# Substitutions in a nanobody interface on a phosphotyrosine phosphatase I domain protein

The target was a phosphotyrosine protein phosphatase I domain-containing protein from Chloroflexota. Enzymes of this family remove phosphate groups from phosphotyrosine. The binder was a nanobody, numbered sequentially along the chain shown rather than by an antibody scheme. Structures and outcomes alike were computed: they give a prediction model's opinion of each interface, not a laboratory measurement.

Target sequence: MPEILVVCTANICRSPVVEALLKIKLQENGRSHWTVHSAGTWATVSRGPSRYSLKLMQEQGIDIRDHRAKMVDENAVARADLVLGMETGHVEALQAEFPEHAHKIHLLSELVGRHYSIQDPYGKDEDEYRQMVREVISILDNGLGQLIAWVEGAA

Starting nanobody sequence: QVQLQESGGGLVQAGGSLRLSCAASGTTISTLNMGWYRQAPGKEREFVAAINSKHFTKYADSVKGRFTISRDNAKNTVYLQMNSLKPEDTAVYYCAVLDVRYGRFDNADYWGQGTQVTVSS

Computed backbone of the complex, before any changes:
Amino acid sequence: MPEILVVCTANICRSPVVEALLKIKLQENGRSHWTVHSAGTWATVSRGPSRYSLKLMQEQGIDIRDHRAKMVDENAVARADLVLGMETGHVEALQAEFPEHAHKIHLLSELVGRHYSIQDPYGKDEDEYRQMVREVISILDNGLGQLIAWVEGAA
Amino acid sequence: QVQLQESGGGLVQAGGSLRLSCAASGTTISTLNMGWYRQAPGKEREFVAAINSKHFTKYADSVKGRFTISRDNAKNTVYLQMNSLKPEDTAVYYCAVLDVRYGRFDNADYWGQGTQVTVSS
Repeated sequence: MPEILVVCTANICRSPVVEALLKIKLQENGRSHWTVHSAGTWATVSRGPSRYSLKLMQEQGIDIRDHRAKMVDENAVARADLVLGMETGHVEALQAEFPEHAHKIHLLSELVGRHYSIQDPYGKDEDEYRQMVREVISILDNGLGQLIAWVEGAA
Repeated sequence: QVQLQESGGGLVQAGGSLRLSCAASGTTISTLNMGWYRQAPGKEREFVAAINSKHFTKYADSVKGRFTISRDNAKNTVYLQMNSLKPEDTAVYYCAVLDVRYGRFDNADYWGQGTQVTVSS
């Protein structure tokens, strides 16, 4: 069963949003048996999603209230067929700690042929969160084919 | 009672290297977020580097590529390897147990006493 891991810093603002939206995209594309998880490089374990991420996902018809932050570890990276970082620093840290898995660790924006970080909206206003959500939706809408190619090419 | 004792500071010429150690007692660091801060004369204490319990690291931009934080949980010790030292790195270096809730590196639960690093030109 294909498994995708999405990583940000705290696992409360960005990666739970990507997890939720990607699950829906995969279901819409006949891949409901693929699994998506998220984690953080510096997460506070069991913390729920940030209030604006929760609100904005509810506006999309998605309830992420049960999300609980967790730390990324070797088992999660090893099980994943693809690991997606939100920032270049996430990818660098994951590749440095898990060099044997570096080949499957990519930046989210690489799905659309770009190399930029999705900035952390934590501590900022709702408009910053909306901008983050719109950017994620755009990347997933345009990058799903690349994501599928990476996961199926690794099989 | 948590205590952090830094060592390894001293005088070094620009371009040189030092390795700082931080020995912890009164707690086991294996599950803790550990870090280094520094304070130059007349300046505020600033973040240098951090390492979490899963060995992920974070560095201030001014030290990336030159400094390496590491931990040895069996010795209950954290290290800071400082290479390519510059006069601007002159400061008292403090070891800390970090509170990184929300992924921020601006707060600490416990501080060491500090060790002086002086980089001469």

In the starting model, all three CDRs met the target, and much of the contact centred on target Trp42, a loop residue. Binder Asn33 (CDR1), Ala50 and Asn52 (CDR2), and Val100 and Phe105 (CDR3) all packed against it, and Asn52 also hydrogen-bonded to the backbone of target Thr41. To one side, binder Phe56 (CDR2) lay against target Thr41, Val72, Ala93, Leu94, Glu97 and Phe98. To the other, binder Tyr102 (CDR3) contacted target Ile12, Arg47 and Tyr122, and binder Arg104 (CDR3) also reached Tyr122.

Each candidate below was built on the parent sequence, meaning the best design up to that point, and compared with it.

## 1. Arg104→Gln

Position 104 lies in CDR3, where the parent arginine packed on target Tyr122. The substitution replaced a long, positively charged side chain with a shorter, neutral polar one.

Introducing Arg104→Gln gave a large predicted improvement in binding, and the substitution was carried forward. Gln104 still packed on Tyr122. Removing the positive charge may have helped, but the nearly unchanged contacts do not explain so large a gain.

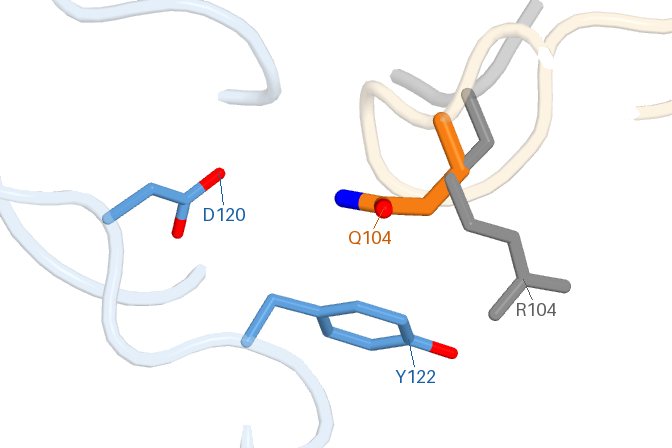
Close-up of Arg104→Gln, with the old side chain in gray, the new one in orange, and target residues Asp120 and Tyr122 in blue. The close-ups each come from a single predicted structure, whose polar contacts are dashed; some don't hold up in repeat predictions, and the text doesn't count them.

## 2. Tyr102→Phe

In CDR3, the parent Tyr102 packed on target Ile12, Arg47 and Tyr122 and hydrogen-bonded to Arg47. Phenylalanine keeps the aromatic ring but lacks the hydroxyl group.

Predicted binding by the Tyr102→Phe variant resembled that of the parent sequence, which was retained with Tyr102. Phe102 packed on the same three target residues without the hydrogen bond. The shared aromatic packing probably mattered more to the prediction than the hydroxyl.

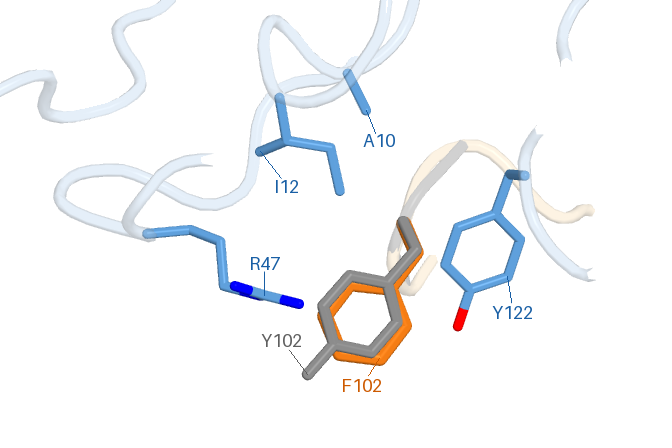
Close-up of Tyr102→Phe, with target residues Ala10, Ile12, Arg47 and Tyr122.

## 3. Asn33→Asp

Asn33, in CDR1, packed on target Trp42. Aspartate is almost the same size and shape but carries a negative charge.

For the Asn33→Asp variant, predicted affinity for the target rose relative to the parent sequence, and Asp33 was carried forward. The new residue packed on Trp42 as the old one had. The charge is the main chemical difference, so it may underlie the gain, although the contacts themselves do not show how.

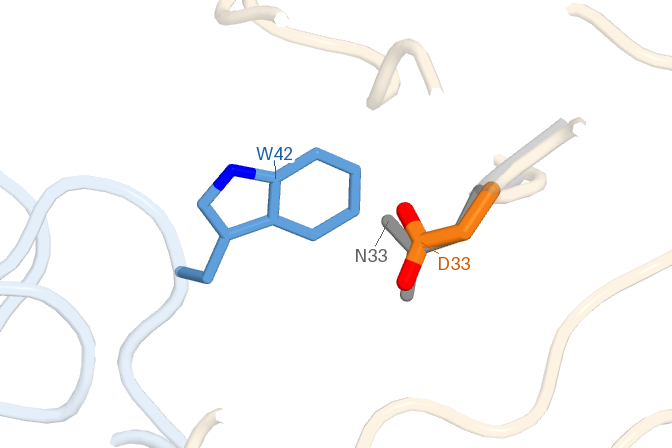
Close-up of Asn33→Asp beside target residue Trp42.

## 4. Ile51→Ser/Phe56→Asp/Phe105→Tyr

This candidate changed three positions. Ile51 (CDR2) made only marginal contact with target Trp42. Phe56 (CDR2) covered target Thr41, Met71, Val72, Ala93, Leu94, Glu97 and Phe98. Phe105 (CDR3) packed on Trp42.

Introducing the three substitutions together gave a steep predicted decline in binding, and the parent sequence stood. The model no longer placed the binder with confidence, so no new contacts can be described. Aspartate at position 56 would put a negative charge on a largely hydrophobic surface near the target's own Glu97, a plausible contributor, but the three effects cannot be separated.

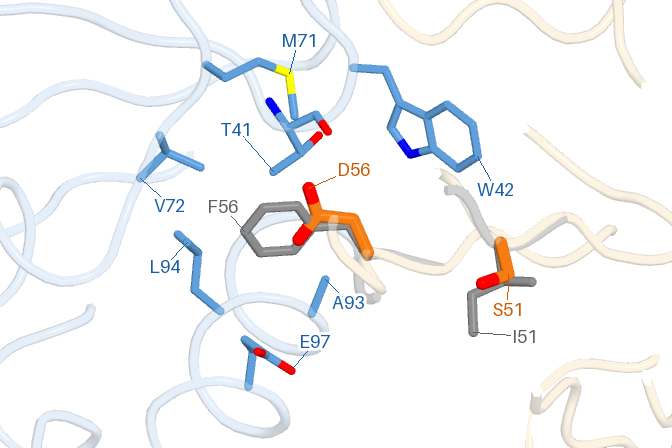
Close-up of Phe56→Asp and Ile51→Ser, laid onto the earlier design's pose, with target residues Thr41, Trp42, Met71, Val72, Ala93, Leu94 and Glu97.

## 5. Ala50→Ile

Ala50, in CDR2, set its small side chain against target Trp42. Isoleucine is also hydrophobic, but considerably bulkier.

Predicted binding by the Ala50→Ile variant trailed far behind that of the parent sequence, which was kept. The modelled placement became unreliable. Since hydrophobic character was preserved, the likeliest reason is size: the added bulk may not have fitted beside Trp42.

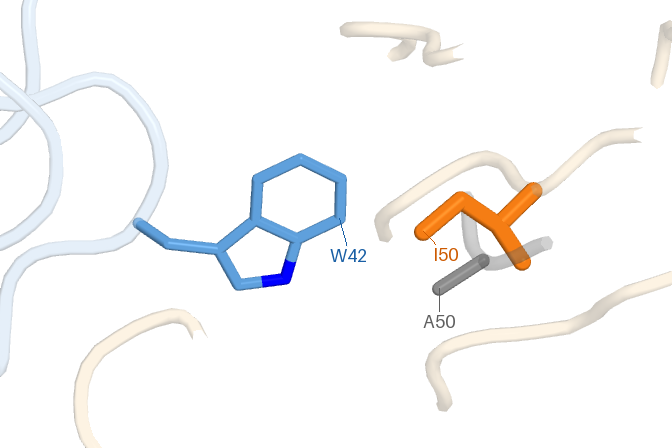
Close-up of Ala50→Ile, with target residue Trp42.

## 6. Ala108→Val

Ala108 sits in CDR3 but had no steady contact with the target. Valine adds modest hydrophobic bulk.

For the Ala108→Val variant, predicted affinity stayed level with that of the parent sequence, and Ala108 was retained. Val108 also lacked a steady target contact. A hydrogen bond appeared elsewhere, between framework residue Lys64 and target Thr88, without a matching predicted benefit. The flat result fits a position away from the interface.

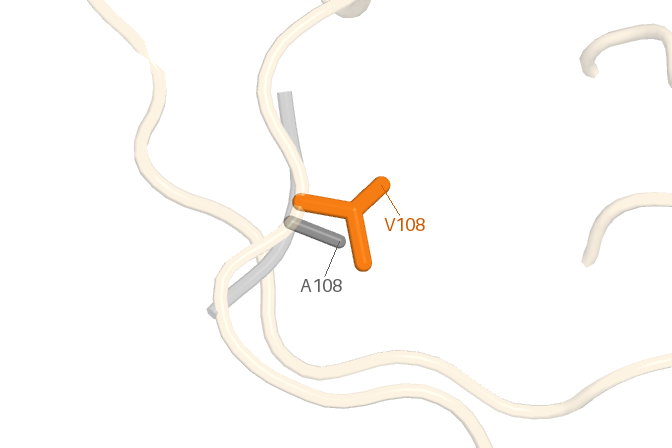
Close-up of Ala108→Val, where no target residue is close enough to be drawn.

## 7. Phe105→Met

Phe105, in CDR3, packed its aromatic ring on target Trp42. Methionine is hydrophobic and flexible, but not aromatic.

Introducing Phe105→Met gave a large predicted decline in binding, so the parent sequence was unchanged. No dependable arrangement of the complex remained. Losing the aromatic ring opposite Trp42 is the probable reason, as hydrophobicity alone did not preserve the prediction.

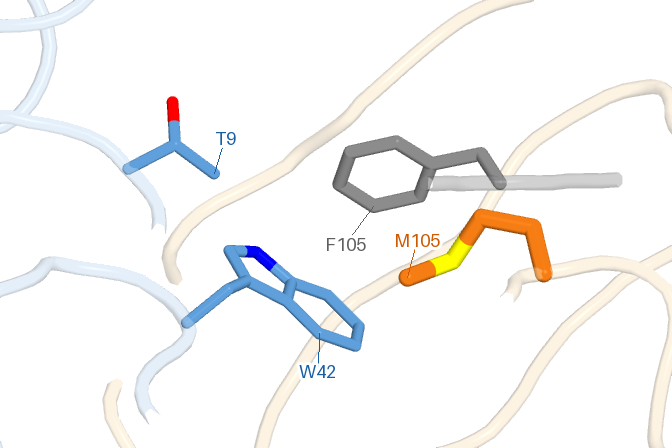
Close-up of Phe105→Met, with target residues Thr9 and Trp42.

## 8. Asn52→Pro

Asn52, in CDR2, did two things: its side chain hydrogen-bonded to the backbone of target Thr41, and it packed on Trp42. Proline has a rigid, nonpolar ring.

Predicted binding by the Asn52→Pro variant fell far short of that of the parent sequence, which was retained. The binder's position could not be modelled reliably. Proline's side chain cannot form the hydrogen bond to Thr41, which may account for the loss, though its rigidity could also have disturbed the loop.

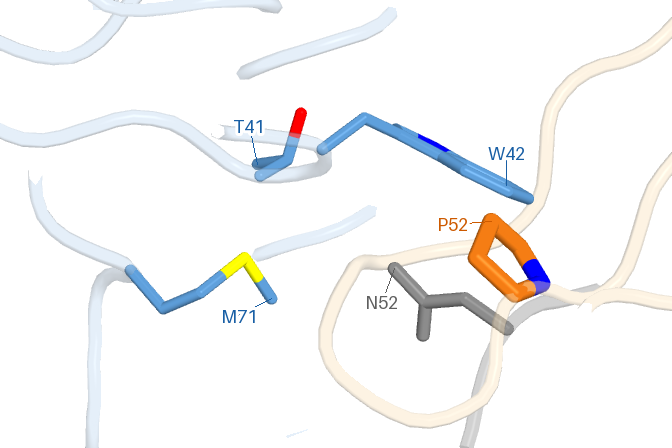
Close-up of Asn52→Pro, laid onto the earlier design's pose, with target residues Thr41, Trp42 and Met71.

## 9. Ala50→Ile/Lys58→Arg/Gly103→Val

Here Ala50 packed on target Trp42, Lys58 (CDR2) formed a salt bridge with target Glu87, and Gly103 (CDR3) only grazed target Thr9, Ala10 and Trp42.

For this triple variant, predicted affinity fell sharply relative to the parent sequence, which remained in place. Again the pose was not trustworthy. Ala50→Ile had produced a similarly severe decline alone, so it could be sufficient here; the effects of Lys58→Arg and Gly103→Val remain unresolved.

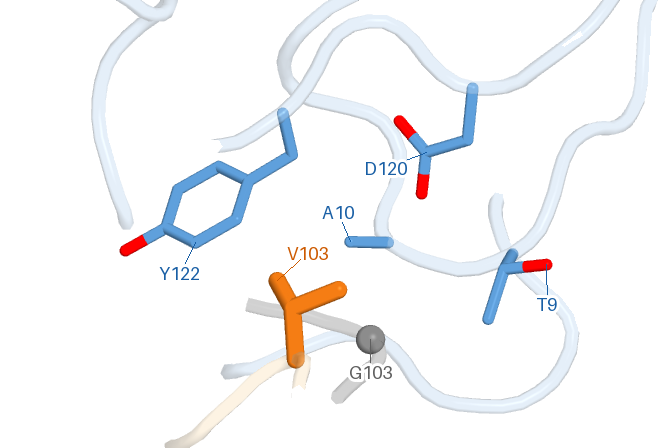
Close-up of Gly103→Val, laid onto the earlier design's pose, with target residues Thr9, Ala10, Asp120 and Tyr122.

## 10. Asp33→His

The parent Asp33 packed on target Trp42. Histidine is larger, has an aromatic ring, and lacks aspartate's negative charge.

Introducing Asp33→His gave a large predicted decline in binding, and Asp33 was kept. Yet the model showed more local contact: His33 hydrogen-bonded to the backbone of target Trp42 and Ala43 and packed on Trp42 and Met71, while binder Asn52 also reached Met71. Elsewhere, binder Tyr102 lost its packing on target Arg47, and binder Arg101 came close to that like-charged residue. This rearrangement, or the loss of the negative charge, may have outweighed the new contacts.

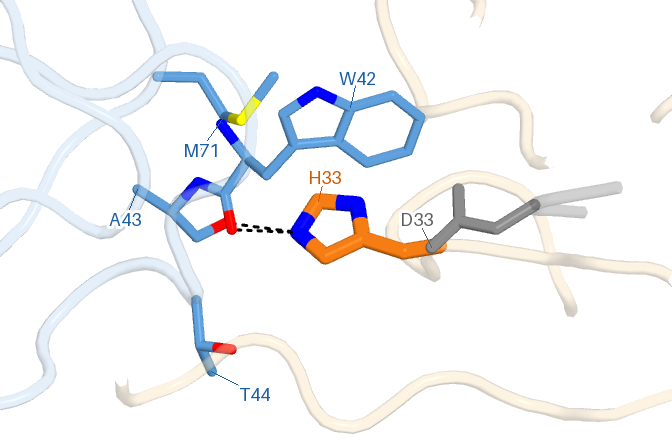
Close-up of Asp33→His, with target residues Trp42, Ala43, Thr44 and Met71.

## 11. Lys54→Asn/Lys58→Phe/Gly103→Lys

Lys54 (CDR2) packed on target Met71, Lys58 formed its salt bridge with target Glu87, and Gly103 lay at the edge of contact with target Thr9, Ala10 and Trp42.

Predicted binding by this variant was far weaker than that of the parent sequence, which stood. The complex was not modelled with confidence. Phenylalanine at position 58 cannot maintain a salt bridge, which may have contributed, but the combination does not show which substitution did the damage.

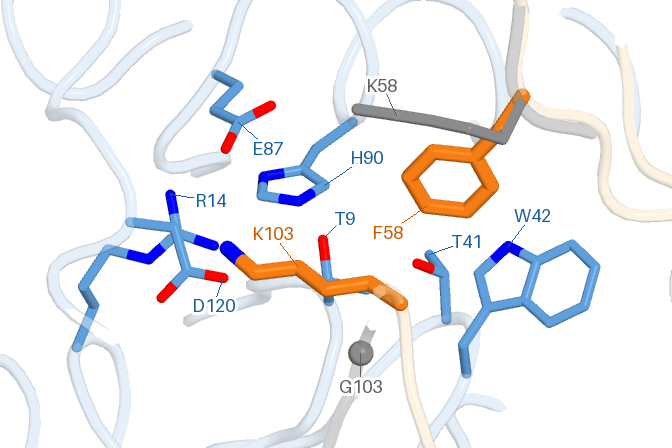
Close-up of Gly103→Lys and Lys58→Phe, laid onto the earlier design's pose, with target residues Thr9, Arg14, Thr41, Trp42, Glu87, His90 and Asp120.

## 12. Asn52→Val

Asn52 again supplied the hydrogen bond to the backbone of target Thr41 and packing on Trp42. Valine is nonpolar, without proline's ring.

For the Asn52→Val variant, predicted affinity dropped far below that of the parent sequence, and Asn52 was retained. No reliable pose emerged. As with proline, the side chain could not hydrogen-bond to Thr41, so the loss of that polar interaction is a reasonable explanation for both results.

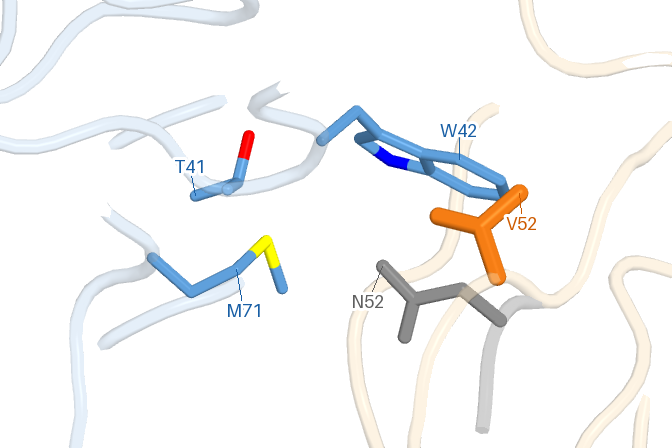
Close-up of Asn52→Val, laid onto the earlier design's pose, with target residues Thr41, Trp42 and Met71.

## 13. Val100→Leu

Val100, in CDR3, packed on target Trp42. Leucine is similarly hydrophobic but slightly larger.

Introducing Val100→Leu gave a steep predicted decline in binding, leaving the parent sequence as it was. The model lost a confident placement. With polarity unchanged, the difference in size and shape is the likely cause, suggesting little tolerance here.

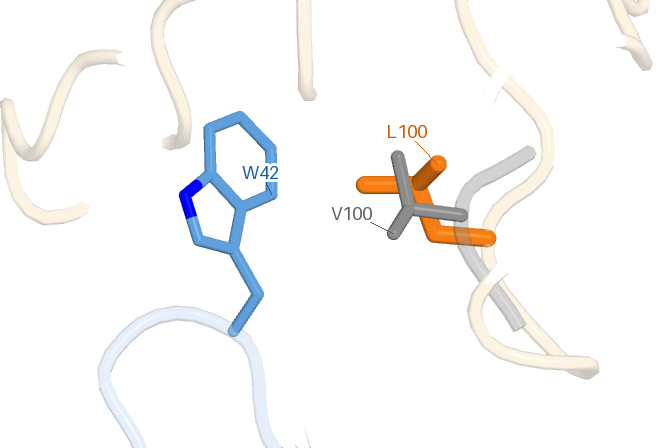
Close-up of Val100→Leu, laid onto the earlier design's pose, with target residue Trp42.

## 14. Phe56→Met/Asp99→Asn/Arg101→Gln

Phe56 packed on target Thr41, Met71, Val72, Ala93, Leu94, Glu97 and Phe98. In CDR3, Asp99 had no steady target contact and Arg101 only brushed target Thr44.

Predicted binding by this variant surpassed that of the parent sequence, and all three substitutions were carried forward. Met56 packed on Thr41, Val72, Glu97 and Phe98, a smaller set than before; neither Asn99 nor Gln101 had a steady contact. Methionine preserved hydrophobic character at position 56, but the contacts do not explain the gain, and it cannot be credited to any one substitution.

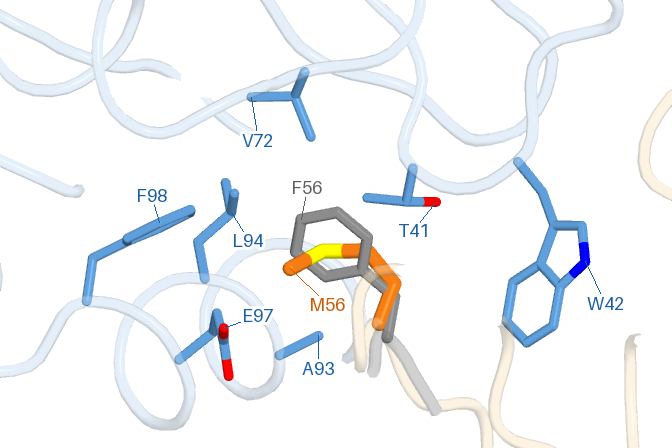
Close-up of Phe56→Met, with target residues Thr41, Trp42, Val72, Ala93, Leu94, Glu97 and Phe98.

## 15. Asp33→Phe

In this parent, Asp33 both hydrogen-bonded to and packed on target Trp42. Phenylalanine offers a large aromatic surface but no charge or polar group.

For the Asp33→Phe variant, predicted affinity fell far below that of the parent sequence, and Asp33 stayed. The modelled pose was no longer dependable. Phenylalanine's side chain cannot replace the hydrogen bond or the negative charge, and its bulk may also have been unwelcome.

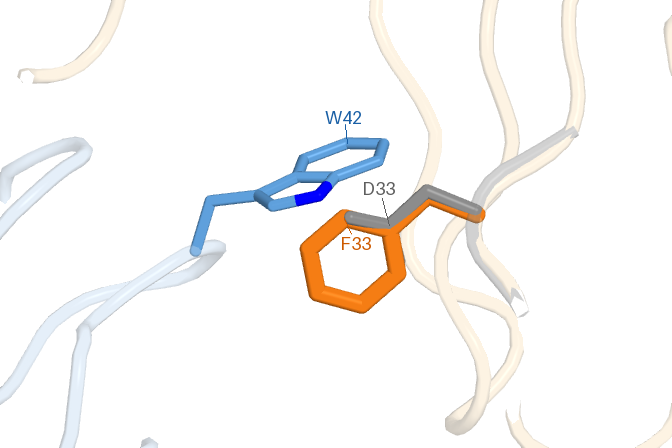
Close-up of Asp33→Phe, laid onto the earlier design's pose, with target residue Trp42.

## Final design and what this target wants

The overall best was the parent sequence from candidate 14, combining Asn33→Asp, Phe56→Met, Asp99→Asn, Arg101→Gln and Arg104→Gln. It was predicted to bind far better than the starting design, with moderate confidence in its interface.

Final nanobody sequence: QVQLQESGGGLVQAGGSLRLSCAASGTTISTLDMGWYRQAPGKEREFVAAINSKHMTKYADSVKGRFTISRDNAKNTVYLQMNSLKPEDTAVYYCAVLNVQYGQFDNADYWGQGTQVTVSS

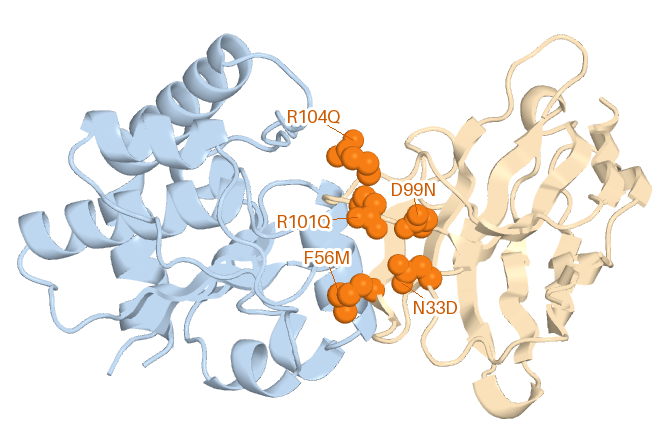
The whole final complex, with the target in pale blue, the binder in pale orange, and side chains that differ from the start as orange spheres.

The predictions favor a binder built closely around target Trp42. Position 33 wants a compact, polar side chain: aspartate was preferred to asparagine, while histidine and phenylalanine fared much worse. Position 50 wants small alanine rather than bulky isoleucine, and position 100 favors valine over leucine. Position 52 wants asparagine, which can both hydrogen-bond to the Thr41 backbone and pack on Trp42; nonpolar proline and valine did poorly. Position 105 favors phenylalanine over methionine, while tyrosine there was tried only in a failing combination.

Beyond Trp42, position 102 wants an aromatic ring against Ile12, Arg47 and Tyr122, with or without the hydroxyl. Position 104 favors neutral glutamine over arginine; in the final model it packed on Tyr122 and hydrogen-bonded to Asp120. Position 56 appears to suit a hydrophobic residue, with methionine part of an improved combination and aspartate part of a poor one, though neither was tested alone. Keeping Lys58 opposite Glu87 is prudent but unproven, because its replacements always came with other changes.

What the predictions advise against is added bulk at positions 50 and 100, and the loss of Asn52's hydrogen-bonding side chain. Extra contacts are not a reliable guide by themselves: Asp33→His gained several and was still predicted to bind much less well.